# Designing a minibinder against a Marinomonas head decoration protein

How do you hold on to a surface that offers mostly small side chains, exposed backbone and aspartates? That was the chemical problem at this site on the Marinomonas head decoration protein, where a binder had to cover scattered nonpolar groups while satisfying the polar ones between them. A structure prediction model supplied every structure and binding outcome here, and none was measured.

Here is the target: MSDNYGMASVEDVSENFIPFITGEKPQITDTVTIASGSNVAQRALLGRVTATGKYIPCVKTATDGSQIPRRIAIYATDATAADALCPVYCEVECNPSLLVLDDSWSSTNEVKELLADQGIYLRLPV

And here is the starting design, an 81-residue helical minibinder: SYKDQIRRELERLLELAYQLRAQVRNQPANPNNEPVLEFFEHQLRQLMQRAGGDPSFDDIIQEIKEVLREIREEIRRKEQQ

Structure prediction before any mutation:
Amino acid sequence: MSDNYGMASVEDVSENFIPFITGEKPQITDTVTIASGSNVAQRALLGRVTATGKYIPCVKTATDGSQIPRRIAIYATDATAADALCPVYCEVECNPSLLVLDDSWSSTNEVKELLADQGIYLRLPV
Amino acid sequence: SYKDQIRRELERLLELAYQLRAQVRNQPANPNNEPVLEFFEHQLRQLMQRAGGDPSFDDIIQEIKEVLREIREEIRRKEQQ
């Protein structure tokens, strides 16, 4: 039969694009509730409020449980007026330069080991 | 088992779809709703591909499709208000 199956499309792609996902590990995702009063950026680091089980931006100095890095927002999510559902990465290999951190963290190096405990690995693109 | 994992993921997606439906029905219009709906539609397509046409999943897949359709209609209704 025909041996003409191997035609590949070659496209001009921008060399400036730096993807957030950096490995071949399949992502594990979920959807969480962002607590009312928060406005969450895309790729924001999230923590979980122990009393409610809802998520807010991870602030290092918090005392309600949300100081523990747990998830990364897939989309920006405005929950200022009401709770809102937010897809999140649970496990992922990702570029630390694109992670959005609250100013309470000095750098992504501070959260690297904490995130590895959750299955989130900060790795530069290969 | 692989089949049990697919069923659990479909059941979780259905639960999330019900939560999104309640969010859309009970709250003011929110531009976040459309991206979340599209994310769920993508998740369903991936699960359907993994299910490989196994008819044991047909009922839950159809229920998810119906709930997602209802969500889209409700989003449209809120945009018309």
């Amino acid at each position: 039969m025909s041996d003409n199956y191997g035609m590949a499309s070659v496209e001009d792609v921008s060399e400036n694009f730096i993807p957030f996902i950096t490995g071949e590990k399949p992502q594990i995702t979920d959807t969480v509730t962002i607590a009312s009063g928060s406005n969450v950026a895309q790729r924001a680091l999230l923590g979980r409020v122990t009393a409610t089980g809802k998520y807010i931006p991870c602030v290092k100095t918090a005392t309600d449980g949300s100081q523990i890095p747990r998830r990364i927002a897939i989309y920006a999510t405005d929950a200022t007026a009401a709770d809102a559902l937010c897809p999140v990465y649970c496990e992922v290999e990702c570029n630390p330069s694109l992670l959005v951190l609250d100013d309470s963290w000095s750098s992504t190096n501070e959260v690297k080991e904490l995130l590895a405990d959750q299955g989130i690995y900060l790795r530069l693109p290969v | 088992s692989y089949k049990d994992q697919i069923r659990r993921e479909l059941e979780r997606l259905l639960e999330l779809a019900y939560q999104l439906r309640a969010q859309v029905r009970n709250q003011p219009a929110n531009p976040n709703n459309e991206p979340v709906l599209e994310f769920f539609e993508h998740q369903l397509r991936q699960l359907m591909q993994r299910a490989g046409g196994d008819p044991s999943f047909d009922d839950i897949i159809q229920e998810i499709k119906e709930v997602l359709r209802e969500i889209r209609e409700e989003i449209r209704r809120k945009e018309q208000q």

Helices 1 and 2 of the binder, with their connecting loop, faced the target's strands and loops. Each mutant was compared with the best design so far, which I'll call the parent sequence.

## The target's loop

Let's begin with N32S, which was computed to be favorable. In binder helix 2, serine kept the hydrogen bond that asparagine had made to the backbone of target D78, and binder N30 gained one to the same residue. Perhaps the shorter side chain let the binder's loop settle closer. This became the parent sequence.

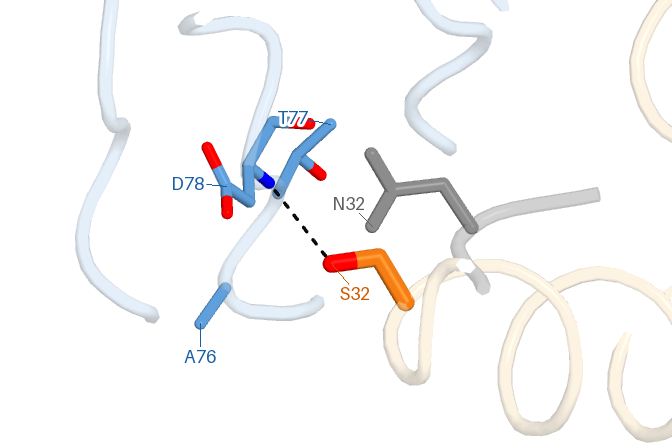
N32S near target A76, T77 and D78, with the old side chain gray, the new one orange and target residues blue. The close-ups each come from a single predicted structure, whose polar contacts are dashed; some don't hold up in repeat predictions, and the text doesn't count them.

Q23M+Q46L came next, and it too was computed to be favorable. In helix 1, glutamine 23 had rested on target A84 and hydrogen-bonded to the backbone of target L85. Methionine gave up that bond but lay across target D83, A84 and L85, while position 46 had no lasting target contact either way. Broader nonpolar coverage was a plausible cause, though neither substitution was tested alone. Both were carried forward.

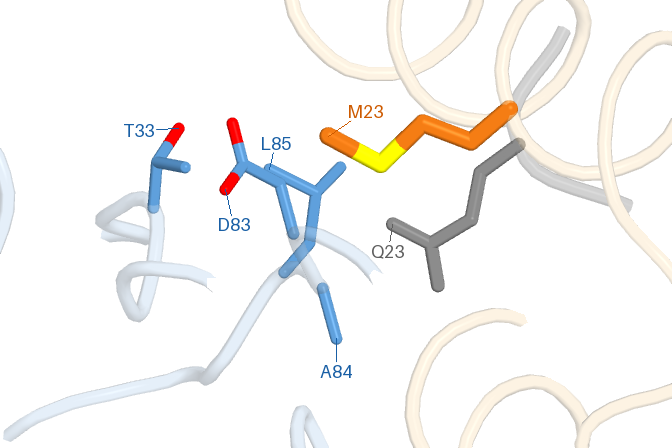
Q23M beside target T33, D83, A84 and L85.

## The target's strands and their surroundings

For R12Y+Q19V, the computed result was strongly unfavorable, with no reliable placement on the target. In helix 1, R12 had formed a salt bridge with target D30 and a hydrogen bond to the backbone of target T31, whereas Q19 only grazed target T33 and L85. Tyrosine cannot supply that charge, but the valine may also have mattered.

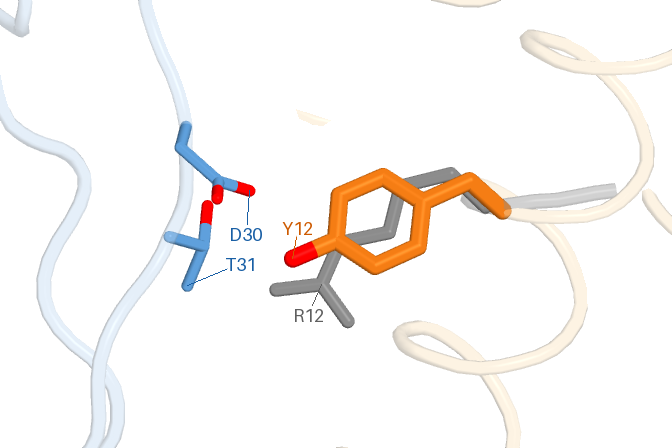
R12Y overlaid on the parent pose, with target D30 and T31.

L20V, on its own, was computed to be highly unfavorable. The helix 1 leucine had leaned against target L85, and with valine the model found no convincing complex. Valine is shorter and less suited to helices, so being nonpolar was apparently not enough.

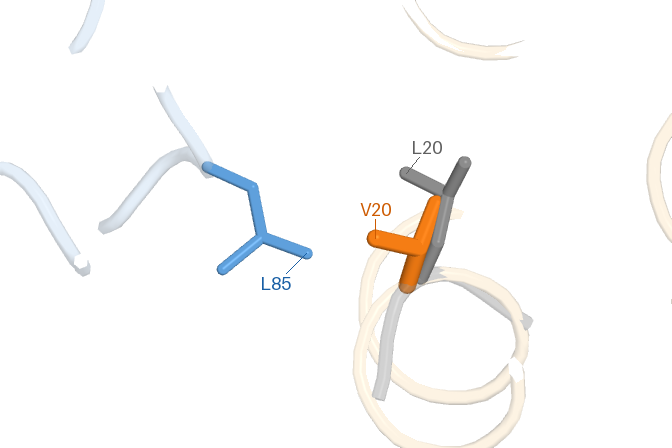
L20V overlaid on the parent pose, with target L85.

What about V36F? It was computed to be very unfavorable, leaving the binding mode uncertain. From helix 2, valine had nestled against target L85 and P87, where a phenyl ring probably could not fit.

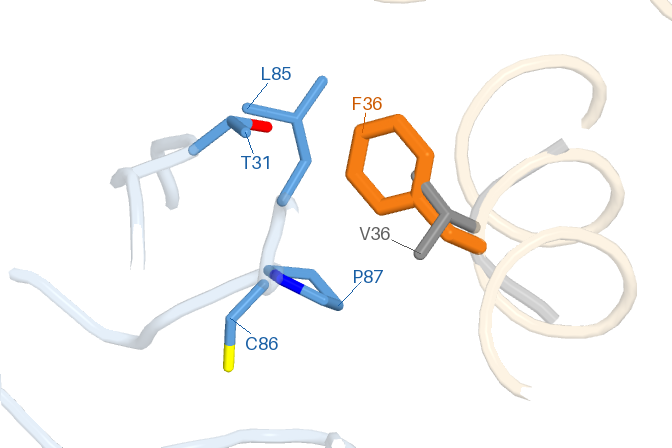
V36F near target T31, L85, C86 and P87.

The mutant R12K+L16A+M23F+P35N was computed to be sharply unfavorable. On the binder, K12 kept the salt bridge to target D30 but lost the backbone bond to target T31. A16 gave up leucine's contact with target T31 and merely brushed target L85, F23 no longer covered target A84, and N35 still met target Y75. The interface had thinned in several places, so I can't blame just one.

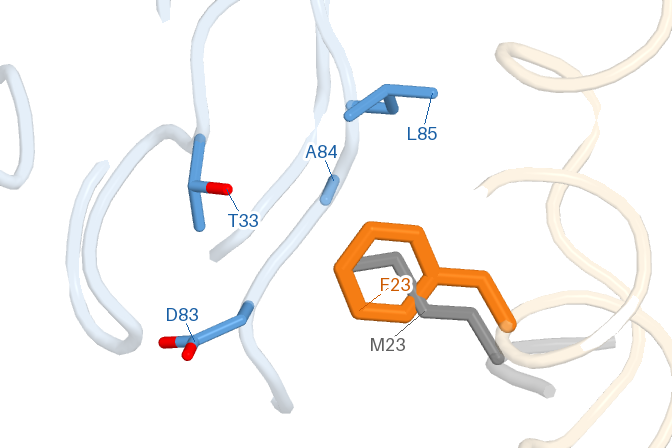
M23F beside target T33, D83, A84 and L85.

H42M was computed to be essentially neutral. Neither side chain at this helix 2 position engaged the target consistently, and the parent sequence stayed.

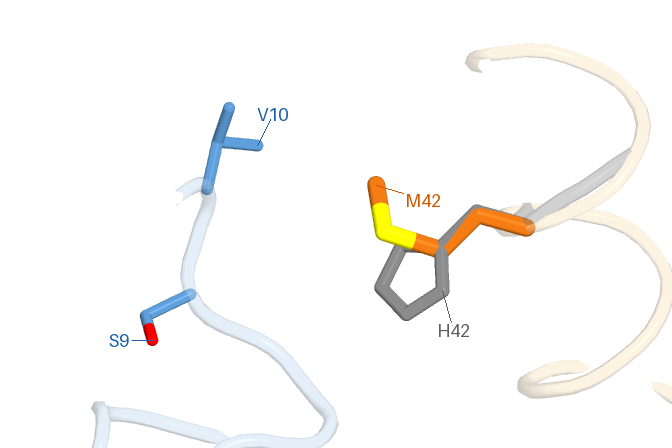
H42M near target S9 and V10, with the old binder overlaid on the new pose.

With A17S, the computed outcome was again about unchanged. This helix 1 position made no persistent target contact as alanine or serine, and the substitution was not kept.

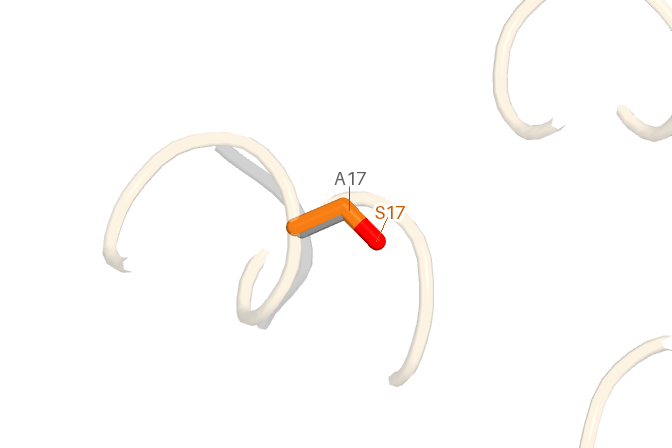
A17S, with no target residue close enough to draw.

L16M+L20F was computed to be heavily unfavorable. Binder position 16 still touched target T31, and position 20 still touched target L85, yet R12 lost its bond to the backbone of target T31. The new side chains may have nudged helix 1 out of register.

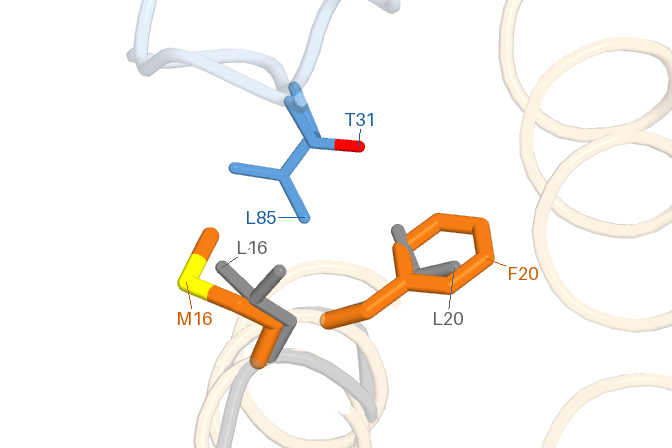
L16M+L20F with target T31 and L85, the old binder overlaid on the new pose.

## The nonpolar patches

Now take M23K, computed to be strongly unfavorable. Methionine's fit across target D83, A84 and L85 gave way to an unresolved complex. You might expect lysine to welcome a nearby aspartate, but this spot seemed to suit an uncharged chain, perhaps because burying a charge is costly.

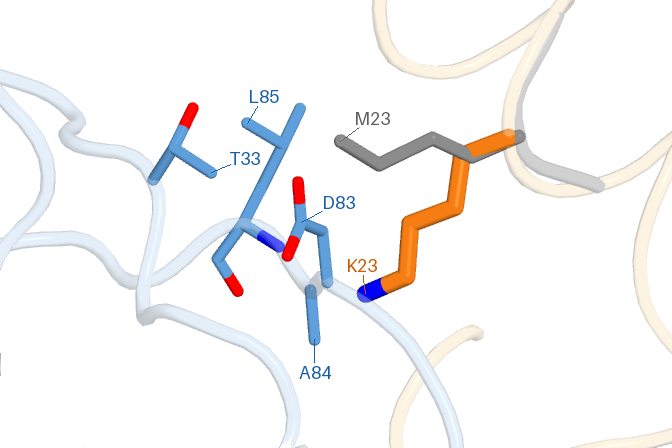
M23K overlaid on the parent pose, with target T33, D83, A84 and L85.

F39I was likewise computed to be very unfavorable, and it yielded no trustworthy pose. From helix 2, the phenylalanine had spanned target T29, I74, Y75 and P87. Isoleucine presumably lacked the reach and flat face to cover that patch.

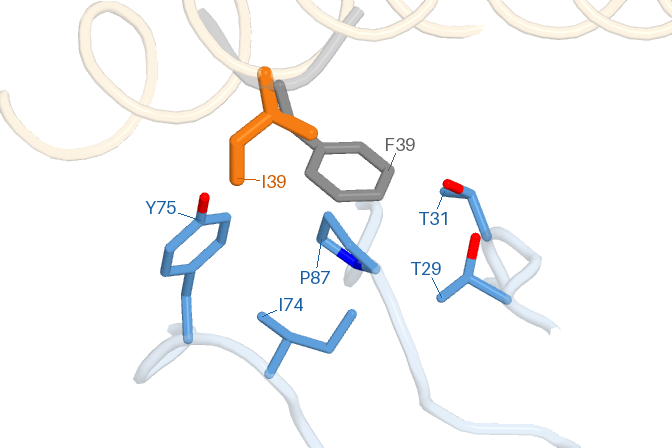
F39I overlaid on the parent pose, with target T29, T31, I74, Y75 and P87.

For Q19A+F40N+L46Q+I71T, the prediction was deeply unfavorable, without a dependable complex. Of these binder residues, only F40 had sat firmly on the target, at T31, and asparagine would replace that nonpolar cover with an amide. L46 and I71 had no steady target contact, though making them polar could have disturbed the binder's fold.

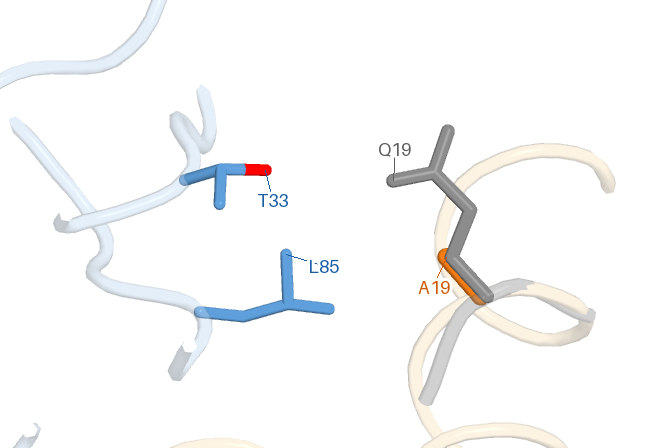
Q19A overlaid on the parent pose, with target T33 and L85.

R12N+Q27E+P35F+F39V was computed to be severely unfavorable, and its placement was unclear. It removed the charge facing target D30, shrank the side chain at 39 and enlarged the one facing target Y75. It also made binder Q27 acidic, where it had touched target A82 and bonded to the backbone of target D83. Any of these could have contributed.

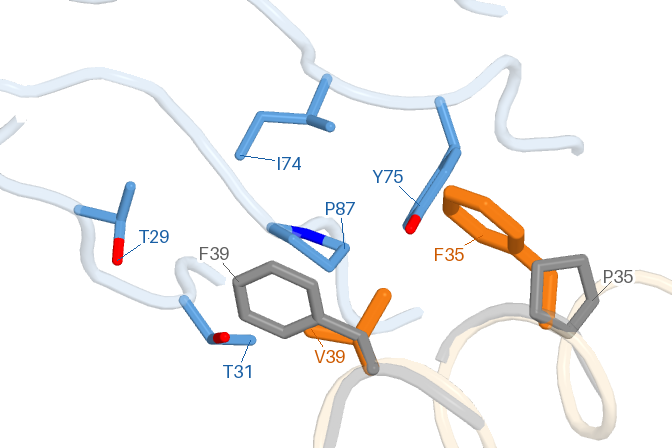
F39V and P35F overlaid on the parent pose, with target T29, T31, I74, Y75 and P87.

## The helices and their connecting loop

P35K+H42M+E66Q+I75M was computed to be favorable. Lysine took over proline's contact with target Y75, while binder V36 lost touch with target P87. Binder positions 42, 66 and 75 had no regular target contact before or after, and H42M alone had been neutral. Lysine's long chain can lie along an aromatic ring, but the contacts did not really explain the gain. All four substitutions entered the parent sequence.

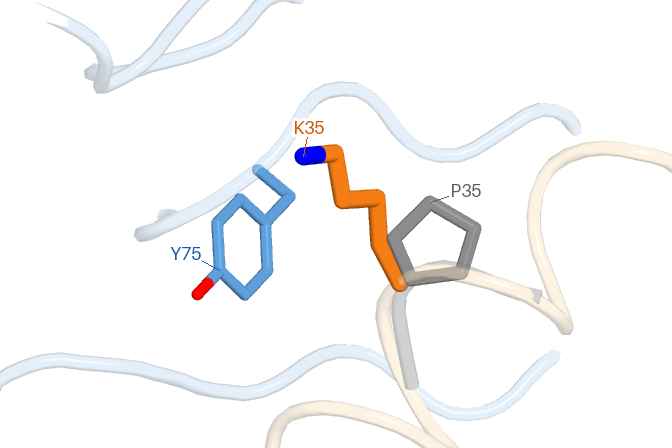
P35K beside target Y75.

Then came L20A+M23Y+F39R+Q43S, computed to be highly unfavorable. The binder's contacts around target L85 and Y75 could no longer be placed with confidence. Shortening L20, enlarging M23 and putting a charge at 39 probably spoiled the nonpolar fit, whereas Q43 had only skimmed target T29.

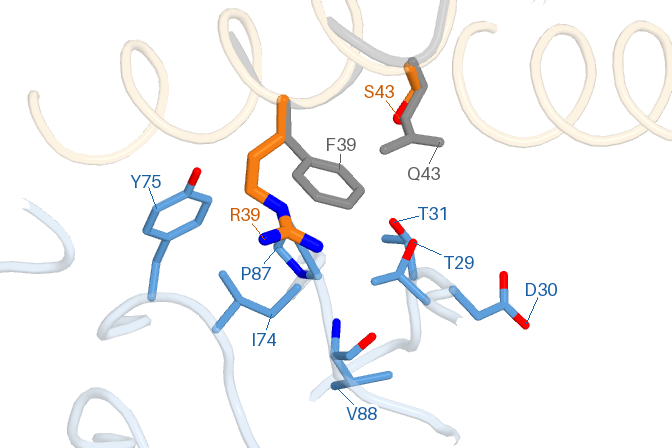
F39R and Q43S overlaid on the parent pose, with target T29, D30, T31, I74, Y75, P87 and V88.

The computed outcome for R12L+Q19M+K35T+F40Q was very unfavorable, with no settled binding mode. Leucine could not pair with target D30, glutamine put a polar group where F40 had covered target T31, and threonine offered less reach toward target Y75. Their separate effects remained unknown.

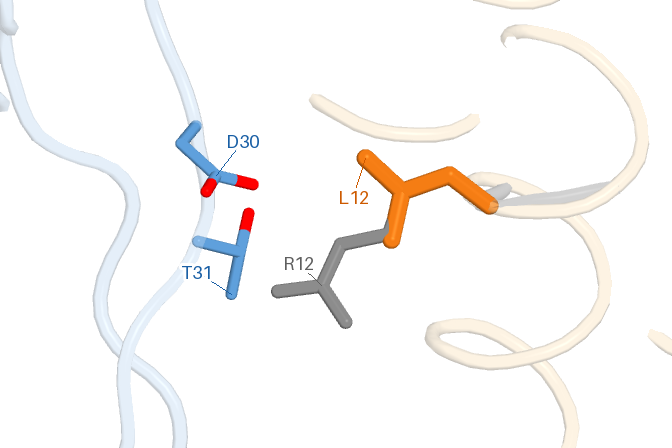
R12L overlaid on the parent pose, with target D30 and T31.

Q19L+F39L+F40L+Q43A was computed to be strongly unfavorable, again without a credible complex. Two glancing glutamines were replaced, along with the rings over target P87 and T31. Every new side chain was nonpolar, which suggested, as F39I had, that shape mattered.

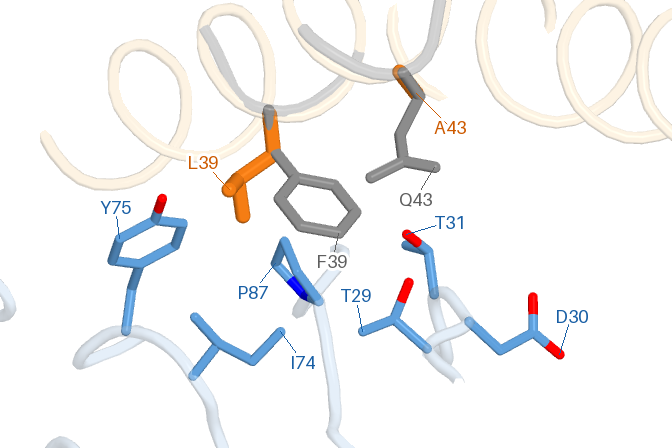
F39L and Q43A overlaid on the parent pose, with target T29, D30, T31, I74, Y75 and P87.

With R12V+M23G, the prediction was sharply unfavorable and the pose indeterminate. Valine could not make arginine's polar bonds to target D30 and T31. Glycine left nothing to cover target A84 and L85, and may have loosened helix 1.

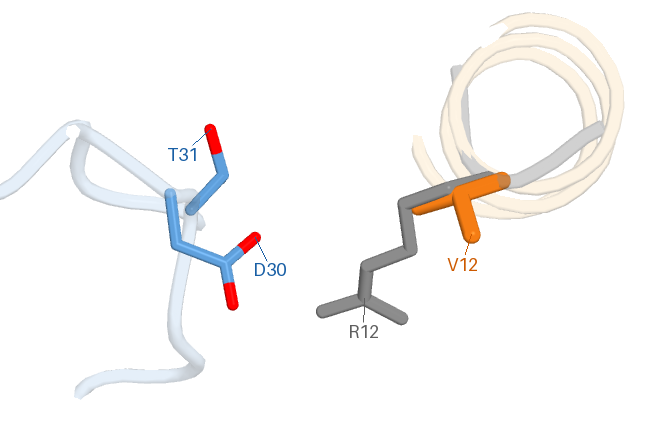
R12V overlaid on the parent pose, with target D30 and T31.

Q27E+N30H+S32A+K35E was computed to be severely unfavorable, and the model could not place it reliably. Binder N30 and S32 had both bonded to the backbone of target D78, which alanine's side chain cannot do. The new glutamates may also have been repelled by target D78 and D83.

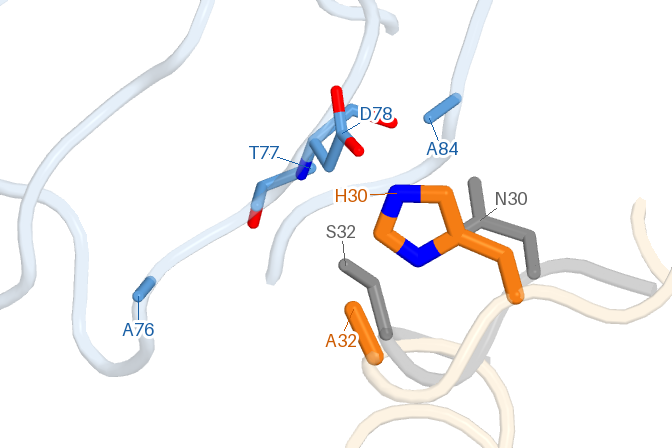
N30H and S32A overlaid on the parent pose, with target A76, T77, D78 and A84.

## The interface as a whole

The best design carried Q23M+N32S+P35K+H42M+Q46L+E66Q+I75M. It was computed to be far more favorable than the start, with a confidently modelled interface.

Here is its sequence: SYKDQIRRELERLLELAYQLRAMVRNQPANPSNEKVLEFFEMQLRLLMQRAGGDPSFDDIIQEIKQVLREIREEMRRKEQQ

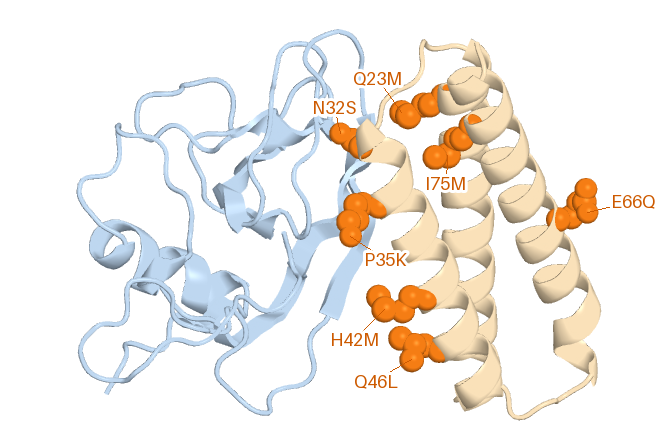
The final complex, with the target pale blue, the binder pale orange and side chains that differ from the start as orange spheres.

So what did this target want? The predictions favored a closely fitted nonpolar center: binder L20 and V36 against target L85, a flexible, uncharged M23 across target D83 to L85, and an aromatic F39 over target T29, I74, Y75 and P87. Single substitutions supported each of these choices. Binder L16 and F40 covered target T31, though they were only ever changed in combination.

Around that center, the predictions favored arginine at 12 for target D30 and the T31 backbone, glutamine at 27 for the target D83 backbone, and N30 with a small, polar S32 for the target D78 backbone. Lysine at 35 was compatible with target Y75, while binder positions 17 and 42 tolerated the substitutions tried.

The predictions argued against shrinking binder positions 20 or 39, enlarging 36, or putting lysine at 23. Less certainly, they also disfavored giving up R12 or bringing acidic side chains toward the target's aspartate loop.